# Reshaping an antibody against a DUF433 domain-containing protein

An arginine in a loop of the target, a DUF433 domain-containing protein, sits among the aspartates and nonpolar side chains of an antibody Fv's heavy chain. The light chain meets a nearby helix and the loop that follows it. All structures and binding outcomes here are computed predictions, and none comes from an assay.

Target sequence: MQKIVSDPKIMMGKPVISGTRITVELILEKLAAGETPEQMLEAHPRLTDEGIKAALAFAAQALRYDVVYPTIEKAS

Starting antibody: VH: QVQLVQSGAEVKKPGASVKVSCKAFGYTFTDYDMHWVRQAPGQGLEWVGWIMTDFGYTNYAQKFQGRVTMTRDTSISTAYMELSRLRSDDTAVYYCARSLADDDVGFALDYWGQGTMVTVSS VL: DIQMTQSPSSVSASVGDRVTIACRASQSVSKYLNWYQQRPGKAPQLLIYAASKLQSGVPSRFSGSGSGTDFTLTINSLQPEDFATYYCQQAYGQTSTFGGGTKLEIK

The two are predicted to dock like this:
């Protein structure tokens, strides 16, 4: 069962899906660009549906303890 | 020229350990992952496990969990497989074989070593 | 682990024949199924990857097809050098599994 792991030696410490070189960040970027889970699983044979869900759960938990203020653009 | 050169034949007694090496030539070692596959005399191929050569992550076939350790030394482009608590049914030729690290073709093993015969006899 | 069932276990055929070898996975492996040829006393060689893609240097008489659970390797116009054992390999997920092999004997 795939988990999210990090190691300072792997992808500069970024969270990755276990057994791959795929970062949580990349999973989010692919989904935001409109890739479906089916397309991602087809392109990455070591990725599982559980791995994608684990990446999403990790990201949701990371946002629970962090605040991002979008910049309100008026002057530029 | 891509080439994988393995260490020489080994004869071991039951209960011992064996460590087989696989040195890579002709390509960037960390662009490919290394697999180990064995073949008992007159039998088929059996996948033992795999190591990410850059990061050292390993995964093994369940049958070998707890008895096999795969390592590598990137400074000399060499992968290793160590099998412990040997028994007679571990007698086999052990092959190393590479697969592309970020390849969409899965574990396609495009180049193989020459094989290392490991004989376990009492 | 995904189990791979390969059939037949052996086949005898003549030069010029067409031979088909089957491989079935216990669960879907998508397109991630490879085929290897092994001549006696030699290491295996990759023939086909991703179910149907021919490895560089492999003669065009070899072809692969299938997706999901059912796959075939076809050798058209069998040649004397094709006497060997053929293995399928599933390459989907964190581990891998070979089929039991098919020994091709030329009459």
């Amino acid at each position: 069962m795939q988990k999210i792991v990090s190691d300072p030696k792997i992808m500069m410490g970024k969270p990755v899906i276990s057994g791959t070189r795929i970062t949580v960040e990349l999973i989010l970027e692919k989904l935001a660009a409109g890739e479906t889970p089916e397309q991602m699983l087809e392109a990455h044979p070591r990725l599982t549906d559980e791995g994608i869900k684990a990446a999403l759960a990790f990201a949701a938990q990371a946002l629970r303890y962090d605040v991002v203020y979008p910049t309100i653009e008026k002057a530029s | 020229q891509v080439q994988l050169v393995q260490s020489g034949a080994e004869v071991k007694k039951p209960g011992a350990s064996v460590k087989v090496s696989c040195k890579a030539f002709g390509y960037t070692f960390t662009d490919y992952d290394m697999h180990w596959v064995r073949q008992a005399p007159g039998q088929g191929l059996e996948w033992v496990g795999w190591i990410m050569t850059d990061f050292g992550y390993t995964n093994y076939a369940q049958k070998f969990q707890g008895r096999v350790t795969m390592t590598r030394d990137t400074s000399i482009s060499t992968a290793y497989m160590e099998l412990s608590r040997l028994r007679s049914d571990d007698t086999a030729v052990y092959y190393c074989a590479r697969s592309l690290a970020d390849d969409d073709v899965g574990f396609a093993l495009d180049y193989w070593g020459q094989g290392t015969m490991v004989t376990v006899s009492s | 682990d995904i189990q791979m069932t390969q059939s037949p276990s052996s086949v005898s055929a003549s030069v010029g024949d067409r031979v088909t070898i089957a491989c079935r996975a216990s669960q879907s492996v998508s397109k991630y199924l490879n085929w290897y040829q092994q001549r006696p006393g030699k290491a295996p060689q990759l023939l086909i990857y991703a179910a149907s893609k021919l490895q560089s240097g492999v003669p065009s008489r070899f072809s692969g097809s299938g997706s999901g659970t059912d796959f075939t390797l076809t050798i058209n116009s069998l040649q004397p050098e094709d006497f060997a054992t053929y293995y399928c390999q599933q390459a989907y997920g964190q581990t891998s599994t070979f089929g039991g092999g098919t020994k091709l004997e030329i009459k």

Numbering runs sequentially along each chain, and antibody residues are marked heavy or light. Each step is compared with the baseline, the best design so far.

## 1. Heavy F107H and light A91V

Would you keep or drop a variant with heavy F107H and light A91V?

Drop it; predicted binding suffers. Heavy Phe107 in CDR-H3 rests against target Arg46, while light Ala91 in CDR-L3 grazes target Pro45. The variant cannot be placed reliably. A more polar ring or crowding by valine could be responsible.

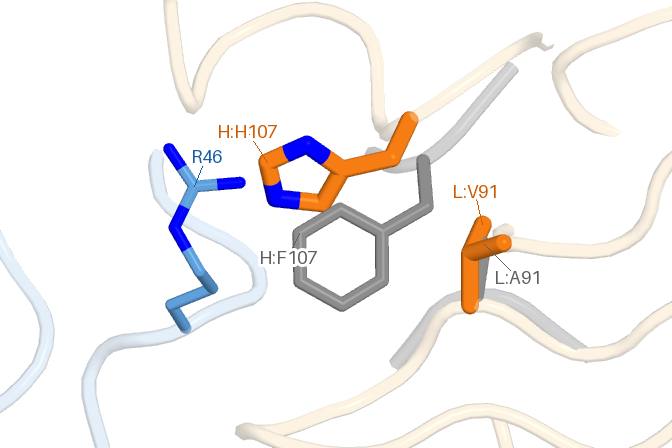
Heavy F107H and light A91V are laid onto the earlier pose near target Arg46, with old side chains gray, new ones orange and target residues blue. Only one of the repeated predictions is pictured each time, with dashes for its possible hydrogen bonds; only those that persist from model to model count as bonds in the text.

## 2. Light Y32R and G93N

Were the antibody to carry light Y32R and G93N, how would it fare?

Likely worse than the baseline. Light Tyr32 in CDR-L1 hydrogen-bonds to the backbone of target Glu42 and leans on target Pro45, whose backbone bonds to that of light Gly93. No dependable pose emerges, and either substitution could disturb this close fit.

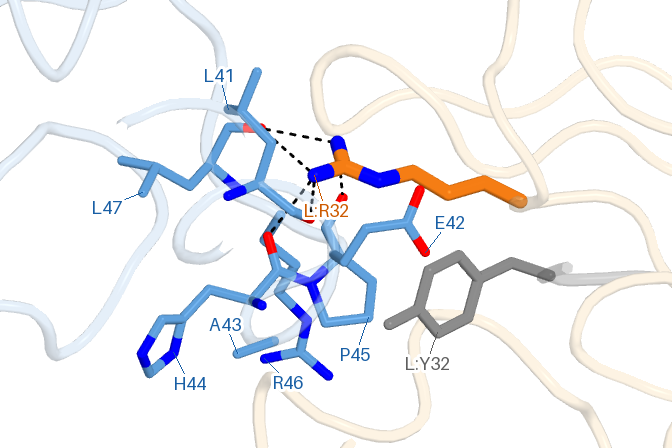
Light Y32R is shown beside target Leu41 through Leu47.

## 3. Light S30R

In which direction does light S30R shift affinity?

Upward, by prediction, and the variant becomes the baseline. Light Ser30 in CDR-L1 hydrogen-bonds to target Glu42. Arginine instead forms salt bridges with target Glu38 and Glu42 and lies along Leu41 and Glu42. Its reach and positive charge probably suit this acidic patch.

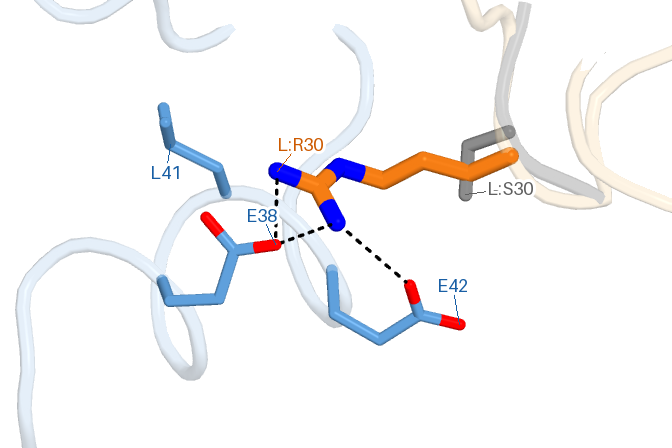
Light S30R appears with target Glu38, Leu41 and Glu42.

## 4. Heavy M52Y

Is heavy M52Y one to keep or to drop?

Drop it; modelled binding suffers badly. Heavy Met52 in CDR-H2 nestles against target Thr20 and Arg21. With tyrosine the pose is uncertain, perhaps because a rigid ring cannot fit where flexible methionine does.

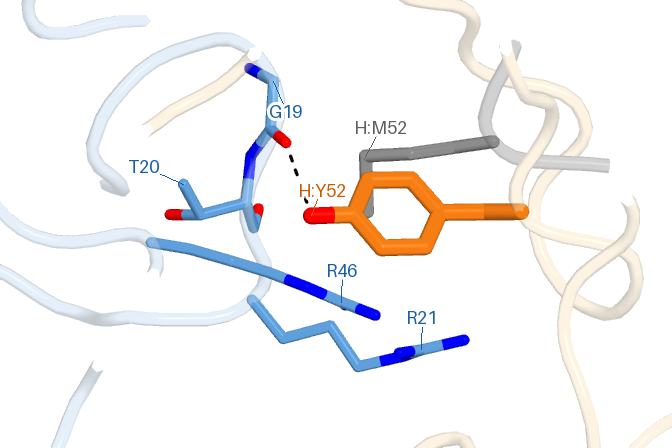
Heavy M52Y is shown with target Gly19, Thr20, Arg21 and Arg46.

## 5. Light R30Q and G93N

How would an antibody with light R30Q and G93N compare with the baseline?

Likely far worse. Neutral glutamine cannot keep the salt bridges to target Glu38 and Glu42, and asparagine adds a side chain where light Gly93 meets target Pro45. Both may hurt, but there is no trustworthy pose to inspect.

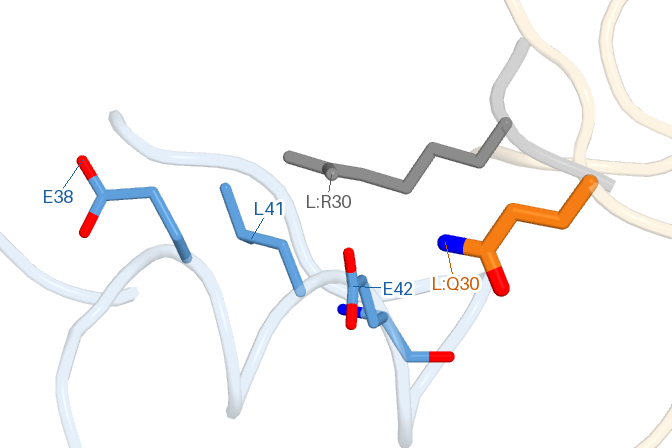
Light R30Q is drawn with target Glu38, Leu41 and Glu42.

## 6. Heavy Y57R and L100Y

Which way does affinity move with heavy Y57R and L100Y?

Downward; predicted affinity drops sharply. Heavy Tyr57 in CDR-H2 covers target Gly19, whereas heavy Leu100 in CDR-H3 has no lasting target contact. The variant finds no convincing placement. Losing one ring or making room for another could each be the cause.

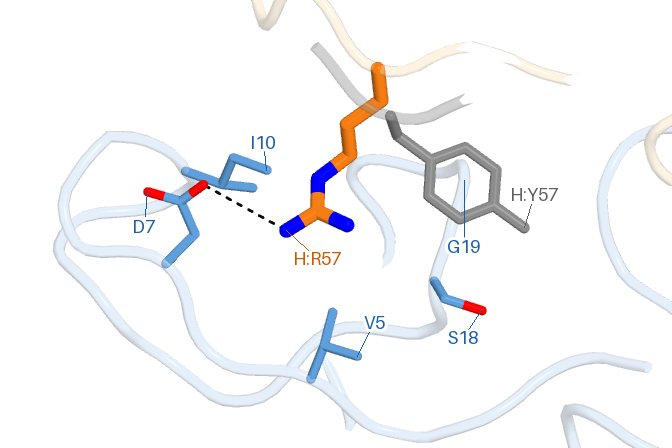
Heavy Y57R appears among target Val5, Asp7, Ile10, Ser18 and Gly19.

## 7. Light R30H

Would you keep light R30H or drop it?

Drop it; computed binding weakens. Histidine still touches target Glu42, but loses arginine's salt bridges and its contact with target Leu41. Light Gln94 also leaves target Gly19. Shorter and mostly uncharged, histidine seems a poorer match for the glutamates.

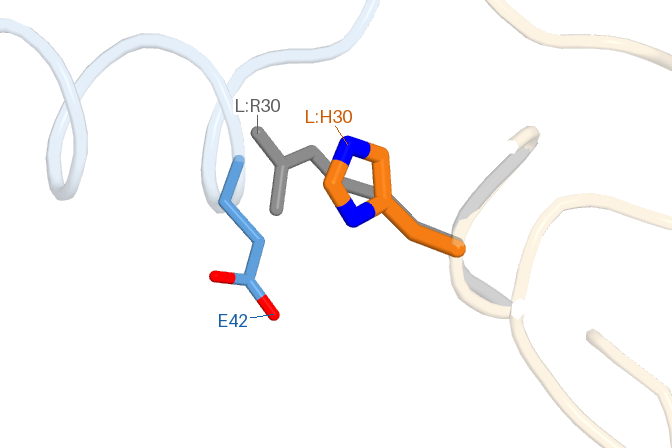
Light R30H is shown by target Glu42, with the old antibody laid onto the new pose.

## 8. Light R30S and Y92K

Were the antibody to carry light R30S and Y92K, how would it do?

Likely better, and both are carried forward. Light Ser30 gives up the salt bridges and regains its hydrogen bond to target Glu42. In CDR-L3, light Lys92 trades tyrosine's contact with target Pro45 for a hydrogen bond to the backbone of target Leu41. Light Gln94 loses a bond to the backbone of target Ser18.

This variant differs from the start only by light Y92K, so that substitution accounts for its predicted advantage over the starting antibody.

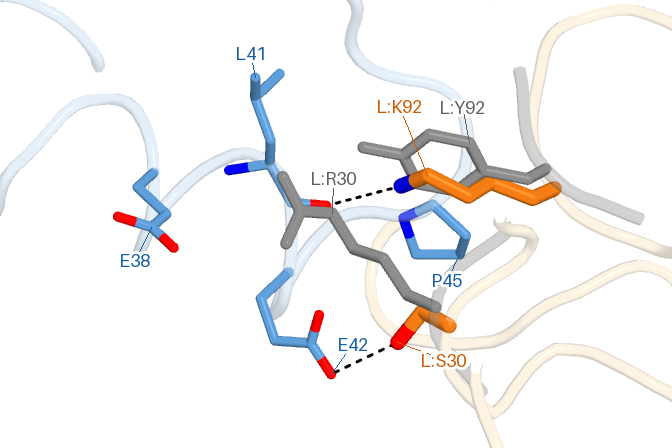
Light R30S and Y92K appear with target Glu38, Leu41, Glu42 and Pro45.

## 9. Heavy L100I and D104R

In which direction do heavy L100I and D104R shift affinity?

Upward; predicted affinity rises, and the pair joins the baseline. Neither leucine nor isoleucine at heavy position 100 steadily touches the target. Heavy Asp104 hydrogen-bonds to target His44, while arginine only brushes target Ala43, His44 and Pro45. These contacts do not explain the gain, and neither substitution can be credited alone.

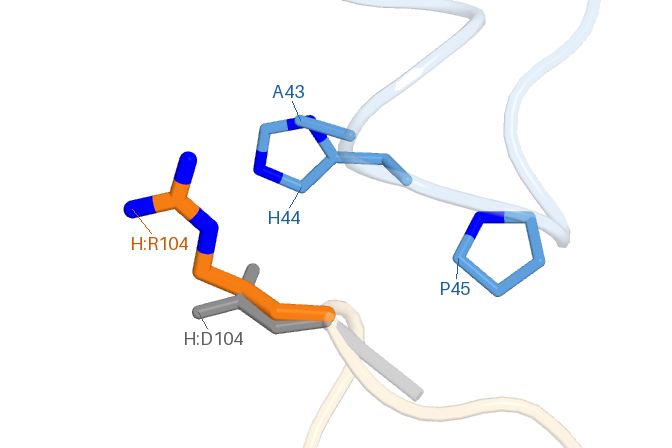
Heavy D104R is drawn beside target Ala43, His44 and Pro45.

## 10. Heavy G106S

Should heavy G106S be kept or dropped?

Either way; predicted binding hardly shifts, and the baseline retains glycine. Heavy Gly106 in CDR-H3 skims target Pro45 and Arg46. Serine presses against that proline and hydrogen-bonds to the arginine, but the cost of taking its hydroxyl out of water may cancel the benefit.

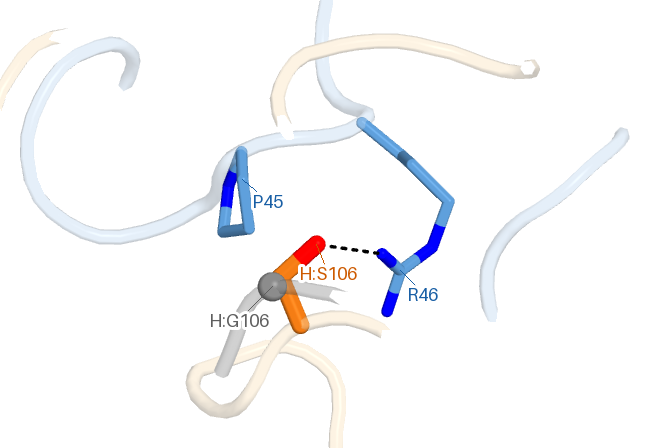
Heavy G106S is shown with target Pro45 and Arg46.

## 11. Heavy Y57I and D103G

How would the antibody fare with heavy Y57I and D103G?

Likely far worse than the baseline. Heavy Tyr57 lies over target Ser18 and Gly19. Heavy Asp103 in CDR-H3 fits against target Thr20, Arg21 and Ile22 and hydrogen-bonds to the Arg21 backbone. The variant has no settled pose, plausibly because both substitutions withdraw support from the same target loop.

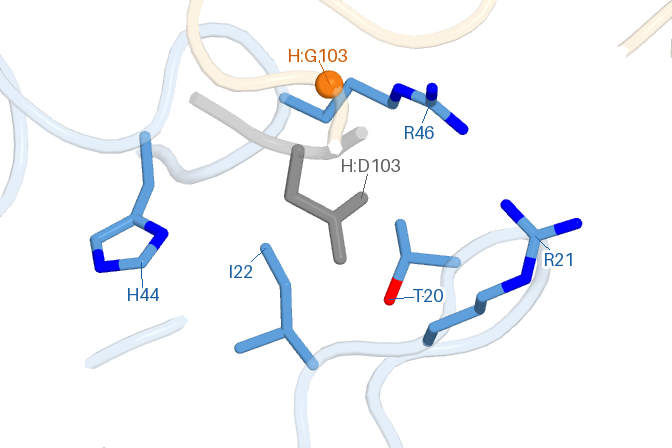
Heavy D103G appears with target Thr20, Arg21, Ile22, His44 and Arg46.

## 12. Light Y32V and G93Y

Which way do light Y32V and G93Y move affinity?

Downward; modelled affinity falls steeply. Light Val32 still meets target Pro45 but cannot make tyrosine's hydrogen bond to the target Glu42 backbone. Light Tyr93 loses glycine's backbone bond to target Pro45 and only grazes target Arg46 and Thr48.

The effects spread. Heavy Asp102 and Val105 lose their backbone bonds to target Arg46, and heavy Tyr57 exchanges target Ser18 for Ile10. New contacts, from heavy Phe55 to target Lys9 and from light Lys92 to the target Pro45 backbone, apparently fail to compensate.

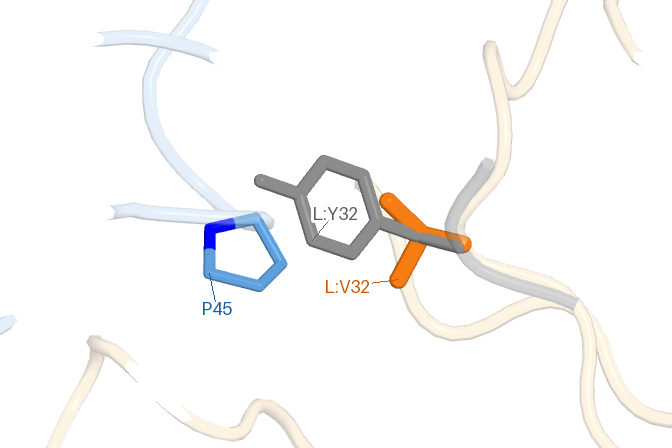
Light Y32V is shown by target Pro45, with the old antibody laid onto the new pose.

## 13. Light G93E

Would you keep or drop light G93E?

Drop it; predicted binding suffers greatly. The backbone bond to target Pro45 disappears, and glutamate makes only glancing contact with target Arg46, although light Gln94 now rests against that arginine. This lone substitution suggests that glycine permits a close approach or backbone shape that larger residues do not.

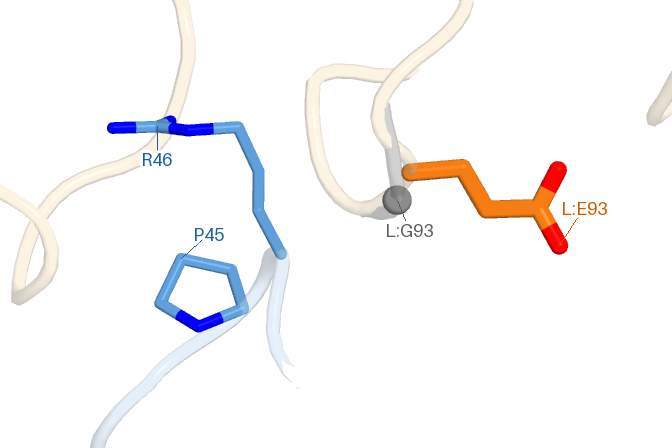
Light G93E is drawn with target Pro45 and Arg46.

## 14. Light K92M

Were the antibody to carry light K92M, how would it compare?

Likely on par with the baseline, which keeps lysine. Methionine lacks the hydrogen bond to the target Leu41 backbone and just brushes target Pro45, while heavy Ala101 gains contact with target Arg21. The lysine's bond seems dispensable, so the gain in step 8 may owe more to replacing a bulky ring with a flexible chain.

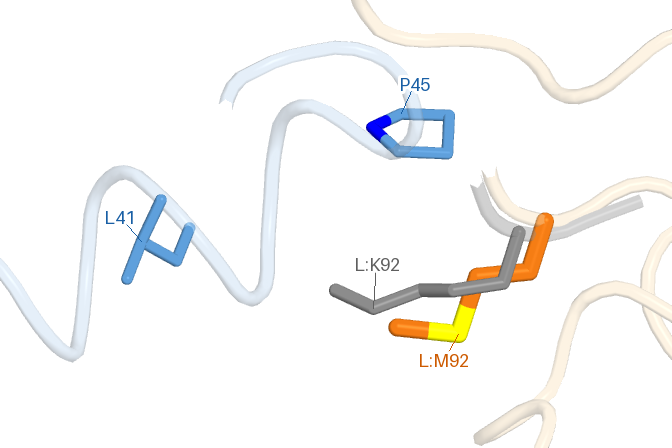
Light K92M appears with target Leu41 and Pro45.

## 15. Heavy Y57L

In which direction does heavy Y57L shift affinity?

Downward; affinity is expected to drop. Leucine meets target Ile10 in place of Ser18 and Gly19, and light Gln94 picks up target Gln2. A flat aromatic ring probably covers the backbone around the target's glycine better than a branched side chain can.

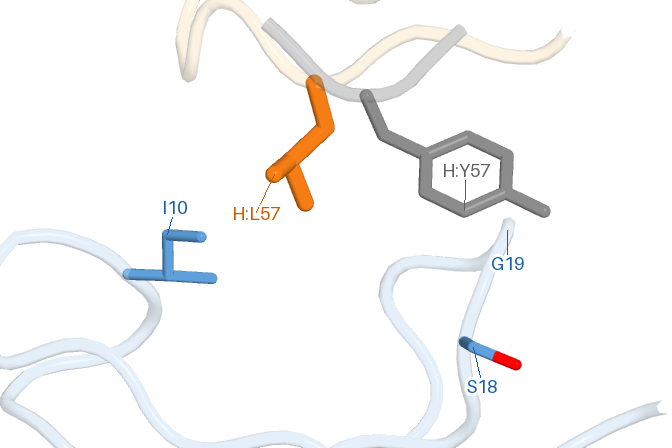
Heavy Y57L is shown with target Ile10, Ser18 and Gly19.

## 16. Heavy D103Y

Is heavy D103Y a substitution to keep or to drop?

Drop it; computed binding is far weaker. Aspartate fits along target Thr20 to Ile22 and bonds to the Arg21 backbone, whereas the tyrosine variant cannot be positioned with confidence. The ring is probably too large for a space suited to a short hydrogen-bond acceptor.

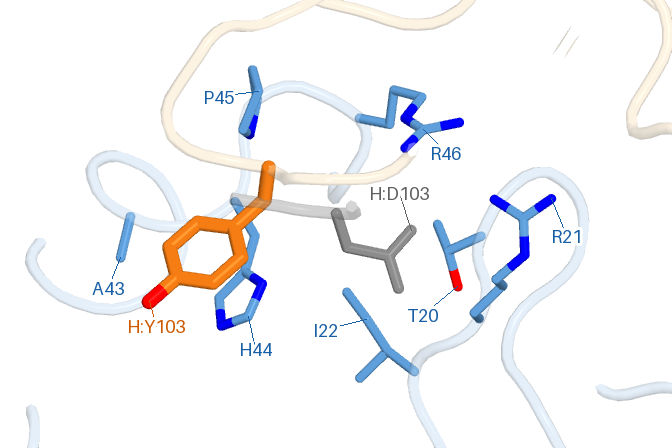
Heavy D103Y is drawn with target Thr20 to Ile22 and Ala43 to Arg46.

## 17. Heavy D33G and Y57P

How would an antibody carrying heavy D33G and Y57P fare?

Likely far worse than the baseline. Glycine removes the salt bridge from heavy Asp33 in CDR-H1 to target Arg21. Proline removes the ring over target Ser18 and Gly19 and may distort CDR-H2. No reliable pose results, and the two effects cannot be separated.

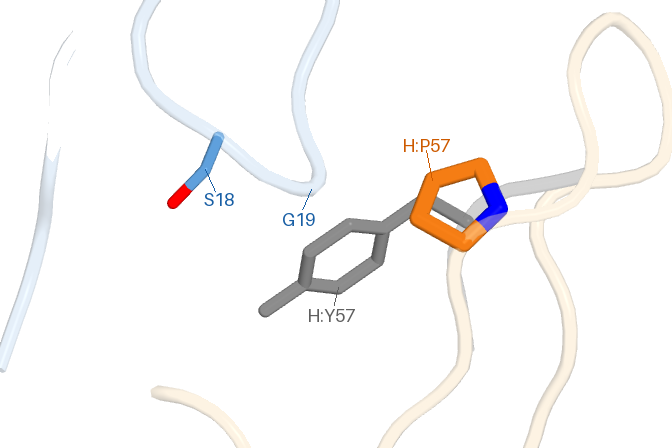
Heavy Y57P appears beside target Ser18 and Gly19.

## The resulting design

The best design carries light Y92K with heavy L100I and D104R. It is predicted to bind far better than the start, with moderate confidence in its modelled interface.

Final antibody: VH: QVQLVQSGAEVKKPGASVKVSCKAFGYTFTDYDMHWVRQAPGQGLEWVGWIMTDFGYTNYAQKFQGRVTMTRDTSISTAYMELSRLRSDDTAVYYCARSIADDRVGFALDYWGQGTMVTVSS VL: DIQMTQSPSSVSASVGDRVTIACRASQSVSKYLNWYQQRPGKAPQLLIYAASKLQSGVPSRFSGSGSGTDFTLTINSLQPEDFATYYCQQAKGQTSTFGGGTKLEIK

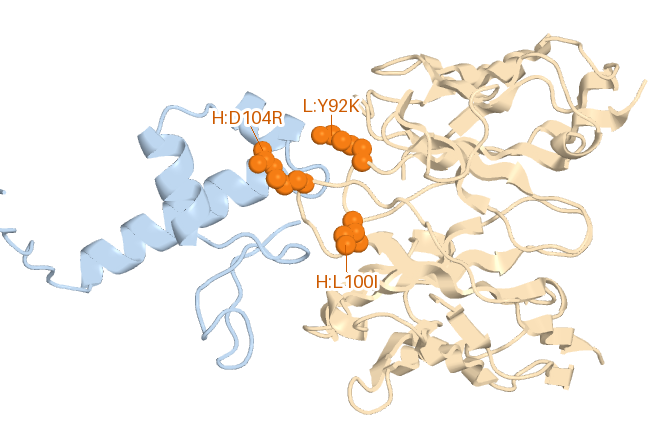
The whole final complex shows the target in pale blue and the antibody in pale orange, with side chains that differ from the start as orange spheres.

## What does this target want from a binder?

Around target Ser18 to Ile22, the predictions favor a flexible methionine at heavy 52, an aromatic ring at heavy 57 and a short, acidic side chain at heavy 103. Heavy Asp33 and Asp54 form salt bridges with target Arg21, and heavy Phe55 rests against it, though none of these is tested alone.

Around target Leu41 to Arg46, they favor glycine at light 93, bonded to the target Pro45 backbone, and flexible lysine or methionine at light 92. The best design also retains light Tyr32 against target Pro45, and heavy Trp50 and Phe107 against target Arg46. Heavy Ile100 and Arg104 are favored as a pair. At light 30, arginine outperforms serine and histidine alongside light Tyr92, but is untested with light Lys92.

The predictions argue against adding a side chain at light 93, putting bulky rings at heavy 52 or 103, and removing the ring at heavy 57. An added hydrogen bond, as at heavy 106, need not improve predicted binding.